# Mutating a nanobody against a thioredoxin family protein

The target is a thioredoxin family protein from Actinomycetes.

Target sequence, possibly a single domain: MDIELLYFDGCPNWQIARDQIAEALAATGNAGTPIVLRAIDTQDEAEREAFPGSPTIRIDRVDAFGPTTGVGLTCRVYHTANGPAGAPTVPDLVEALRQAELRRH

Starting nanobody, numbered sequentially rather than by an antibody scheme: QVQLQESGGGLVEAGGSLRLSCLGSGLYSSIILMGWFRQAPGKEREFVASILLNGDYTNYADSVKGRFTISRDNAKNTVYLQMSSLKPEDTAVYYCAGFLRSGDWVWGQGTQVTVSS

All structures and binding effects described here are computed predictions, not measurements.

## 1. N59→E + G103→D

The starting nanobody is the first baseline. Its N59, in CDR2, grazes target A27, while G103, in CDR3, makes a backbone-to-backbone hydrogen bond with target I35.

Computed binding drops sharply, and the mutant has no reliable placement. Added acids may be unwelcome beside these nonpolar residues, though neither mutation can be blamed individually.

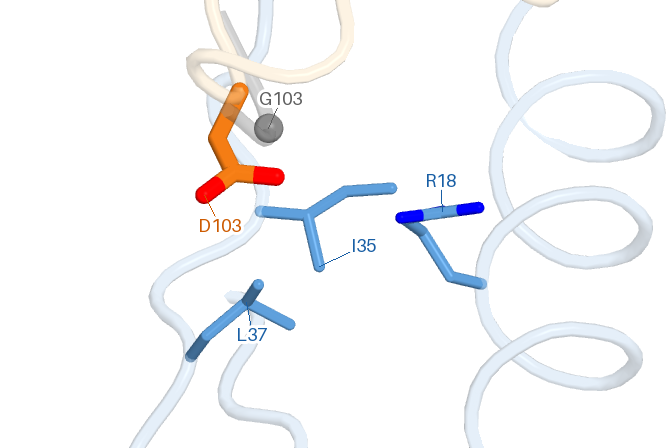
G103→D near target R18, I35 and L37, with the old side chain gray, the new one orange and target residues blue. Here and below, any dashes link polar atoms that lie close in one sampled model; the text goes by what most predictions agree on, which may be fewer bonds.

## 2. W105→Y

In CDR3, W105 lies against target L25, A31, G32 and T33, and hydrogen-bonds to the T33 backbone.

The mutant is expected to be a much weaker binder, and its position is uncertain. Tyrosine is also aromatic, but probably cannot reproduce the larger indole ring's coverage and hydrogen-bond geometry.

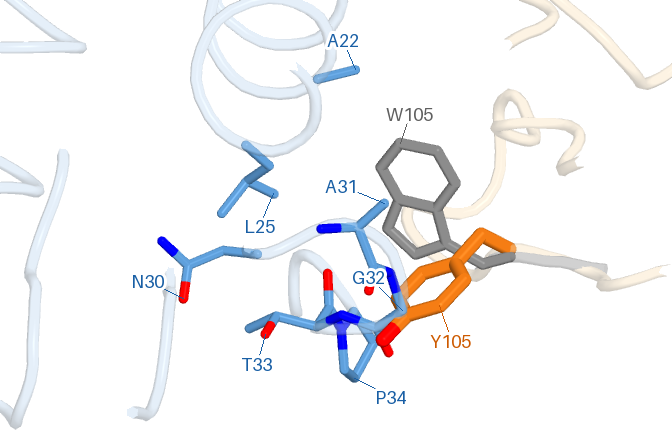
W105→Y laid onto the earlier pose, with target A22, L25 and N30 through P34.

## 3. M34→V

M34 belongs to CDR1 and has no consistent contact with the target.

Predicted affinity is higher, making this mutant the baseline. V34 has no consistent contact either, so the interface does not explain the gain. Valine favors β-strands and might steady the nanobody itself.

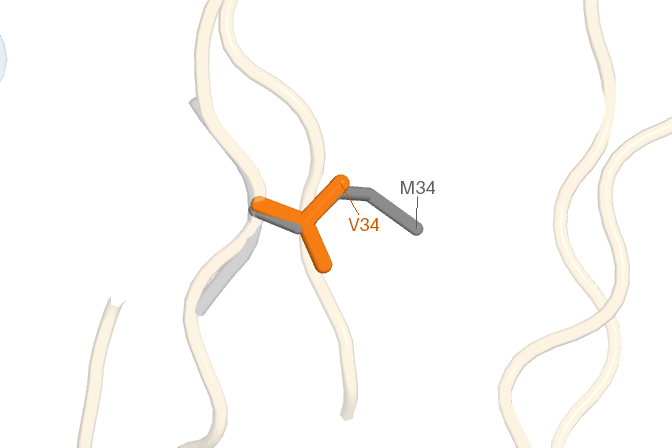
M34→V, with no target residue close enough to draw.

## 4. W105→A

In the new baseline, W105 touches target A22, L25, A31 and G32 and still bonds to the T33 backbone.

Computed binding goes down steeply, with no convincing arrangement of the complex. A methyl group offers little surface and no hydrogen-bond donor, which likely leaves this patch uncovered.

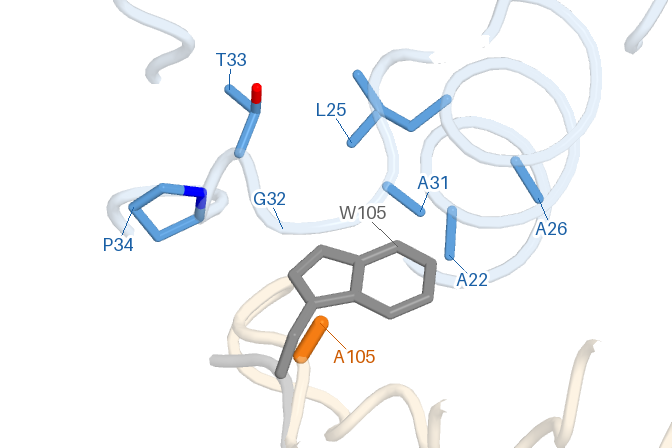
W105→A laid onto the earlier pose, with target A22, L25, A26 and A31 through P34.

## 5. G55→S

G55, in CDR2, makes no lasting contact with the target.

The mutant is expected to be a stronger binder, so S55 joins V34 in the baseline. Serine gains no steady partner, leaving the improvement unexplained by contacts. One possibility is that replacing glycine makes the loop less flexible.

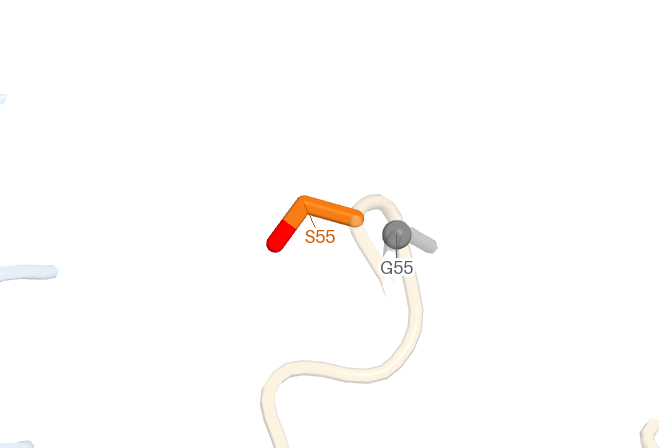
G55→S, with no target residue within drawing range.

## 6. N59→F

The nanobody's N59 now brushes target E23 and A27.

Predicted affinity is far lower. F59 meets target H79, outside the original site, and framework residue W107 loses its contact with target G32. The bulky ring may displace the nanobody, suggesting that a lightly engaged position need not have room to spare.

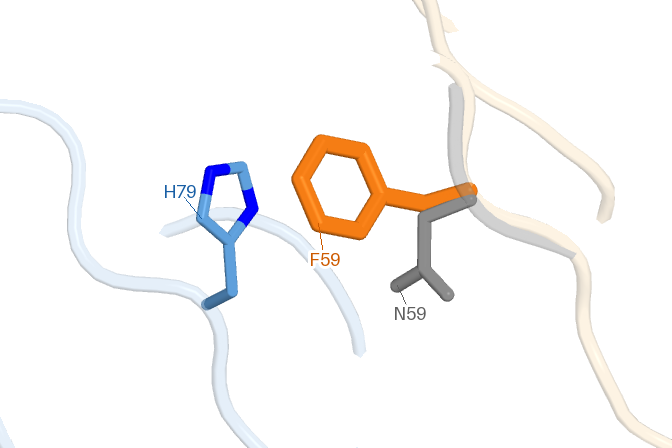
N59→F with target H79, the old binder laid onto the new pose.

## 7. S50→D

S50, in CDR2, makes only a glancing contact with target E23.

Computed binding falls a long way. The nanobody adopts a different pose, with D50 against target P84. In the original arrangement, aspartate would put a negative charge near E23, so repulsion is a plausible cause.

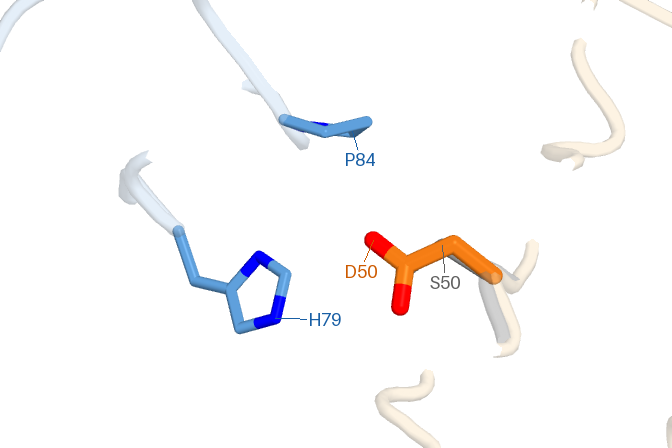
S50→D with target H79 and P84, the old binder laid onto the new pose.

## 8. G103→A

The nanobody's G103 engages the target solely through its backbone hydrogen bond with I35.

Predicted affinity is lower. Yet A103 keeps that bond and adds contacts with target I35 and L37, while W105 picks up target A22. These contacts do not account for the loss. The loop may prefer a backbone shape that comes more easily to glycine.

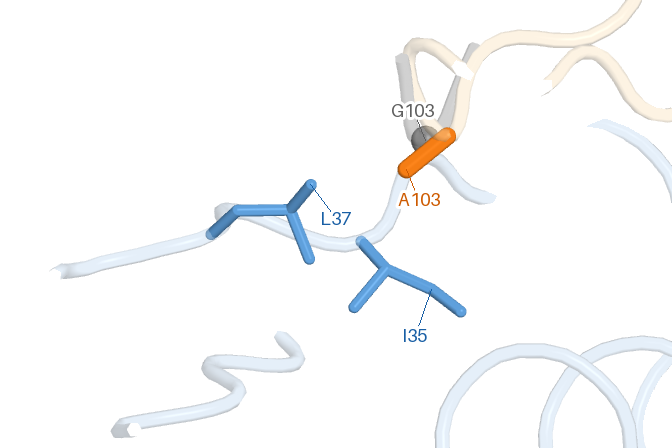
G103→A beside target I35 and L37.

## 9. R101→K + W105→F

In CDR3, R101 sits close to the similarly charged target R18. W105 covers target L25, A31, G32 and T33 and bonds to the T33 backbone.

A far weaker binder is expected. The pose changes, with K101 forming a backbone-to-backbone hydrogen bond to target C75 and F105 resting on target P84. Lysine retains the positive charge, while phenylalanine lacks the indole NH. Earlier mutants make the loss of tryptophan a likely cause, but the two effects are not separated here.

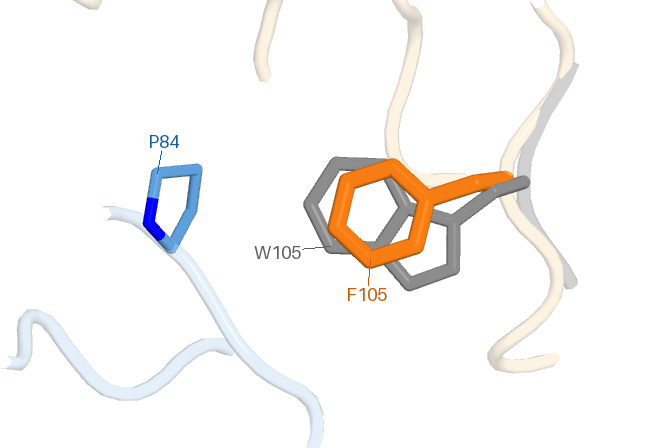
W105→F with target P84, the old binder laid onto the new pose.

## 10. L33→Y + R101→L

L33, in CDR1, rests against A22 and E23 on the target helix. The nanobody's R101 remains near target R18.

Computed binding is greatly reduced, and no dependable pose emerges. Leucine at 101 should remove the charge repulsion, but any benefit could be masked by tyrosine crowding the helix. The pair cannot tell us what either mutation does alone.

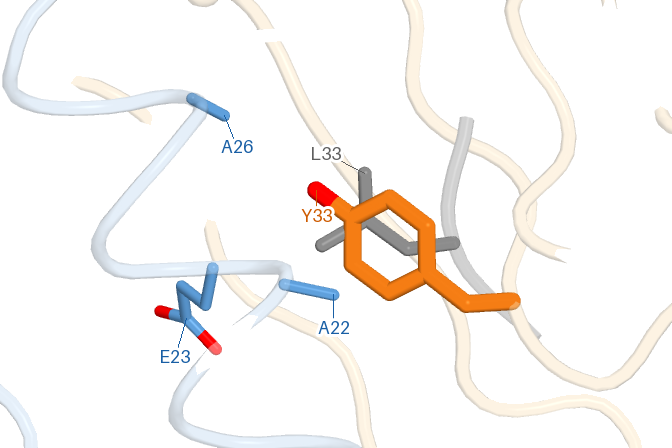
L33→Y near target A22, E23 and A26.

## 11. I32→H

The CDR1 residue I32 leans on target R18 and D19.

Predicted affinity is much lower, and the nanobody cannot be placed with confidence. Even charged residues have nonpolar carbons that isoleucine can cover. A flat, more polar histidine may fit that surface poorly.

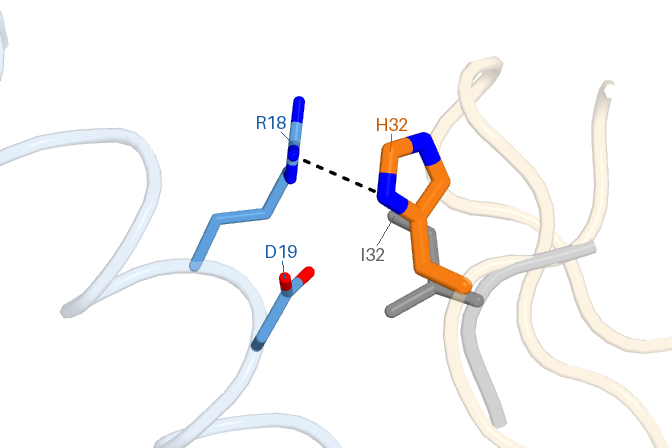
I32→H beside target R18 and D19.

## 12. L33→F

This time the nanobody's L33, which contacts target A22 and E23, changes alone.

The mutant is expected to bind far more weakly, with an unresolved binding mode. Phenylalanine preserves hydrophobicity, so the size or shape of its rigid ring is the likelier problem.

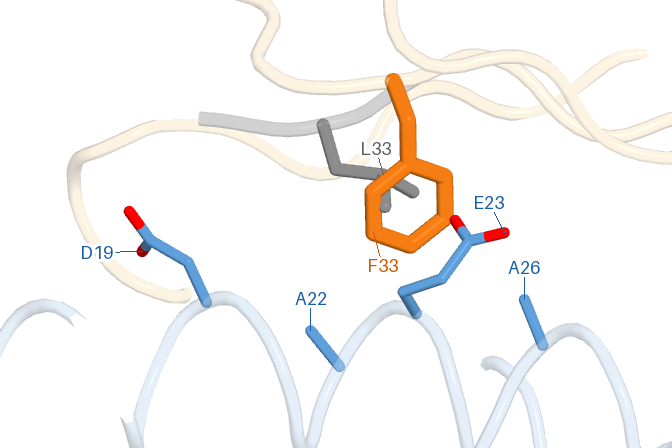
L33→F near target D19, A22, E23 and A26.

## 13. L33→K

The same nanobody leucine, lying against target A22 and E23, becomes a long, positively charged residue.

Computed binding goes down heavily, and no trustworthy pose is found. Lysine could in principle pair with E23, but it also needs suitable geometry. The loss of leucine's compact fit probably outweighs any attraction.

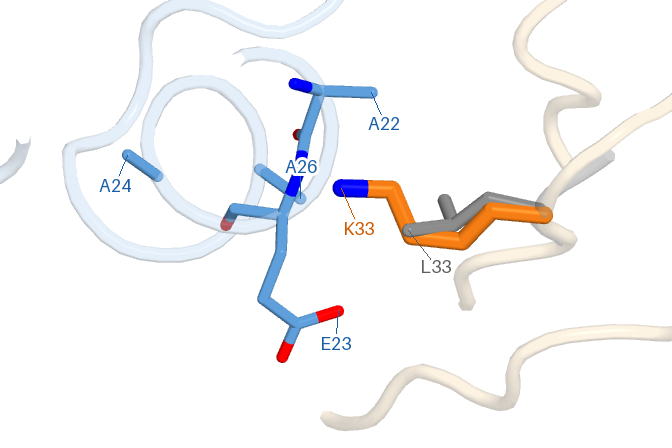
L33→K laid onto the earlier pose, with target A22, E23, A24 and A26.

## 14. L33→I

Here the nanobody's L33, next to target A22 and E23, is exchanged for its isomer.

Predicted affinity is again far lower, and the placement is uncertain. Isoleucine matches leucine in size and hydrophobicity but branches closer to the backbone. Taken together, the variants at 33 suggest a need for leucine's particular shape.

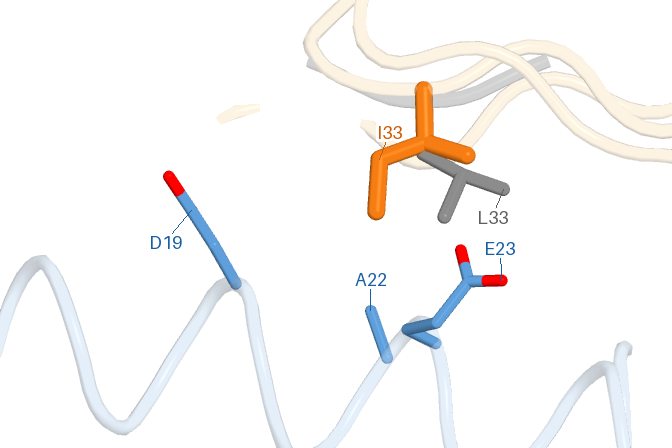
L33→I near target D19, A22 and E23.

## 15. W105→S

The nanobody's W105 spans target L25, A31, G32 and T33, with its hydrogen bond to the T33 backbone.

This mutant is expected to be a much weaker binder and lacks a credible pose. Serine can donate a hydrogen bond, but is probably too short to reach the same partner. Like the other replacements, it cannot supply the indole's broad surface.

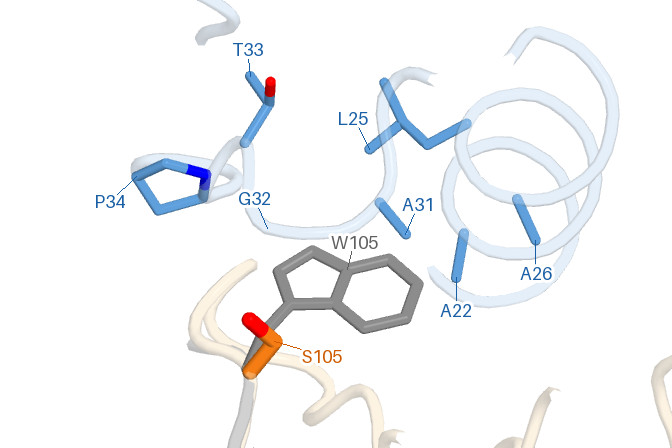
W105→S laid onto the earlier pose, with target A22, L25, A26 and A31 through P34.

## 16. L52→R + Y57→R

Both positions are in CDR2. L52 just reaches target D19, and Y57 lies against target E23.

Computed binding goes up, and both mutations enter the baseline. R52 contacts target D19, hydrogen-bonds to Q20 and forms a salt bridge with E23. R57 keeps the contact with E23 and adds its own salt bridge. Long, positive side chains appear to suit this acidic stretch of helix, although the gain belongs to the pair.

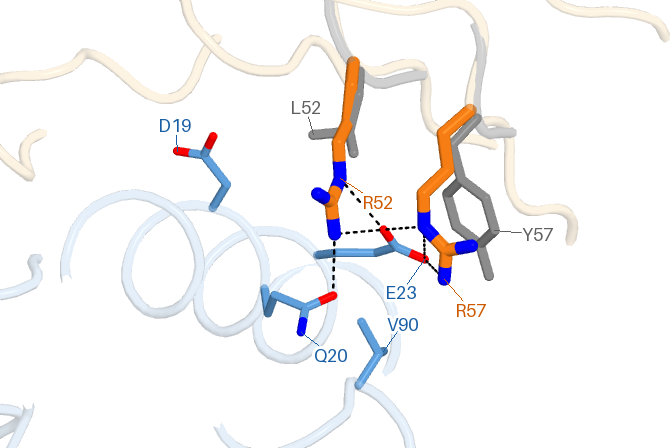
L52→R + Y57→R with target D19, Q20, E23 and V90.

## The final design

The best design carries M34→V + L52→R + G55→S + Y57→R. Its predicted affinity is far higher than that of the starting nanobody, and its interface is modelled with confidence.

Final sequence: QVQLQESGGGLVEAGGSLRLSCLGSGLYSSIILVGWFRQAPGKEREFVASIRLNSDRTNYADSVKGRFTISRDNAKNTVYLQMSSLKPEDTAVYYCAGFLRSGDWVWGQGTQVTVSS

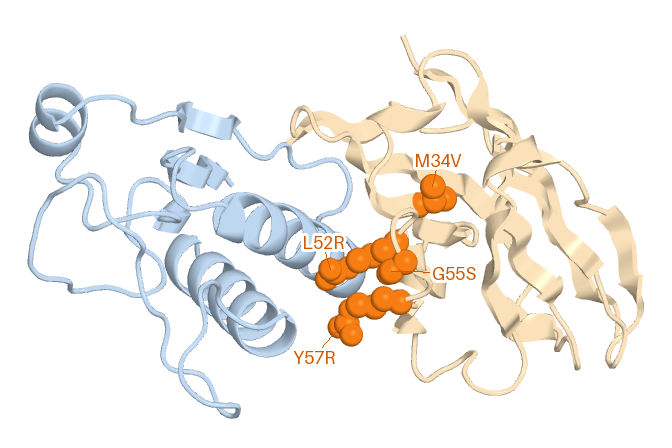
The final complex, with the target pale blue, the binder pale orange and side chains that differ from the start as orange spheres.

## What this target wants from a binder

The predictions favor a binder that covers the target helix from R18 to A27 and the following loop from A31 to I35. On the loop side, they favor tryptophan at binder position 105, combining broad coverage with a hydrogen bond to the target T33 backbone. Glycine is preferred at binder position 103, which pairs with the backbone of target I35.

Along the helix, the favored binder residues are I32 against target R18 and D19, and L33 against target E23. Arginines together at binder positions 52 and 57 complement the polar patch of target D19, Q20 and E23. Away from direct contact, the binder's V34 and S55 each improve computed binding.

Other binder aromatics complete the interface: F37 on target A26 and A31, F47 on A26 and A27, F99 on R18, A22 and I35, and W107 on A31 and G32. None was mutated, so their requirements are untested. Binder R101 was never changed alone, leaving the cost of its proximity to target R18 unknown.

The predictions argue against replacing binder L33 or W105, even conservatively, and against histidine at 32, aspartate at 50, phenylalanine at 59 or alanine at 103. Overall, they favor preserving the close nonpolar fit and backbone hydrogen bonds, while adding positive charge where CDR2 can reach the acidic helix.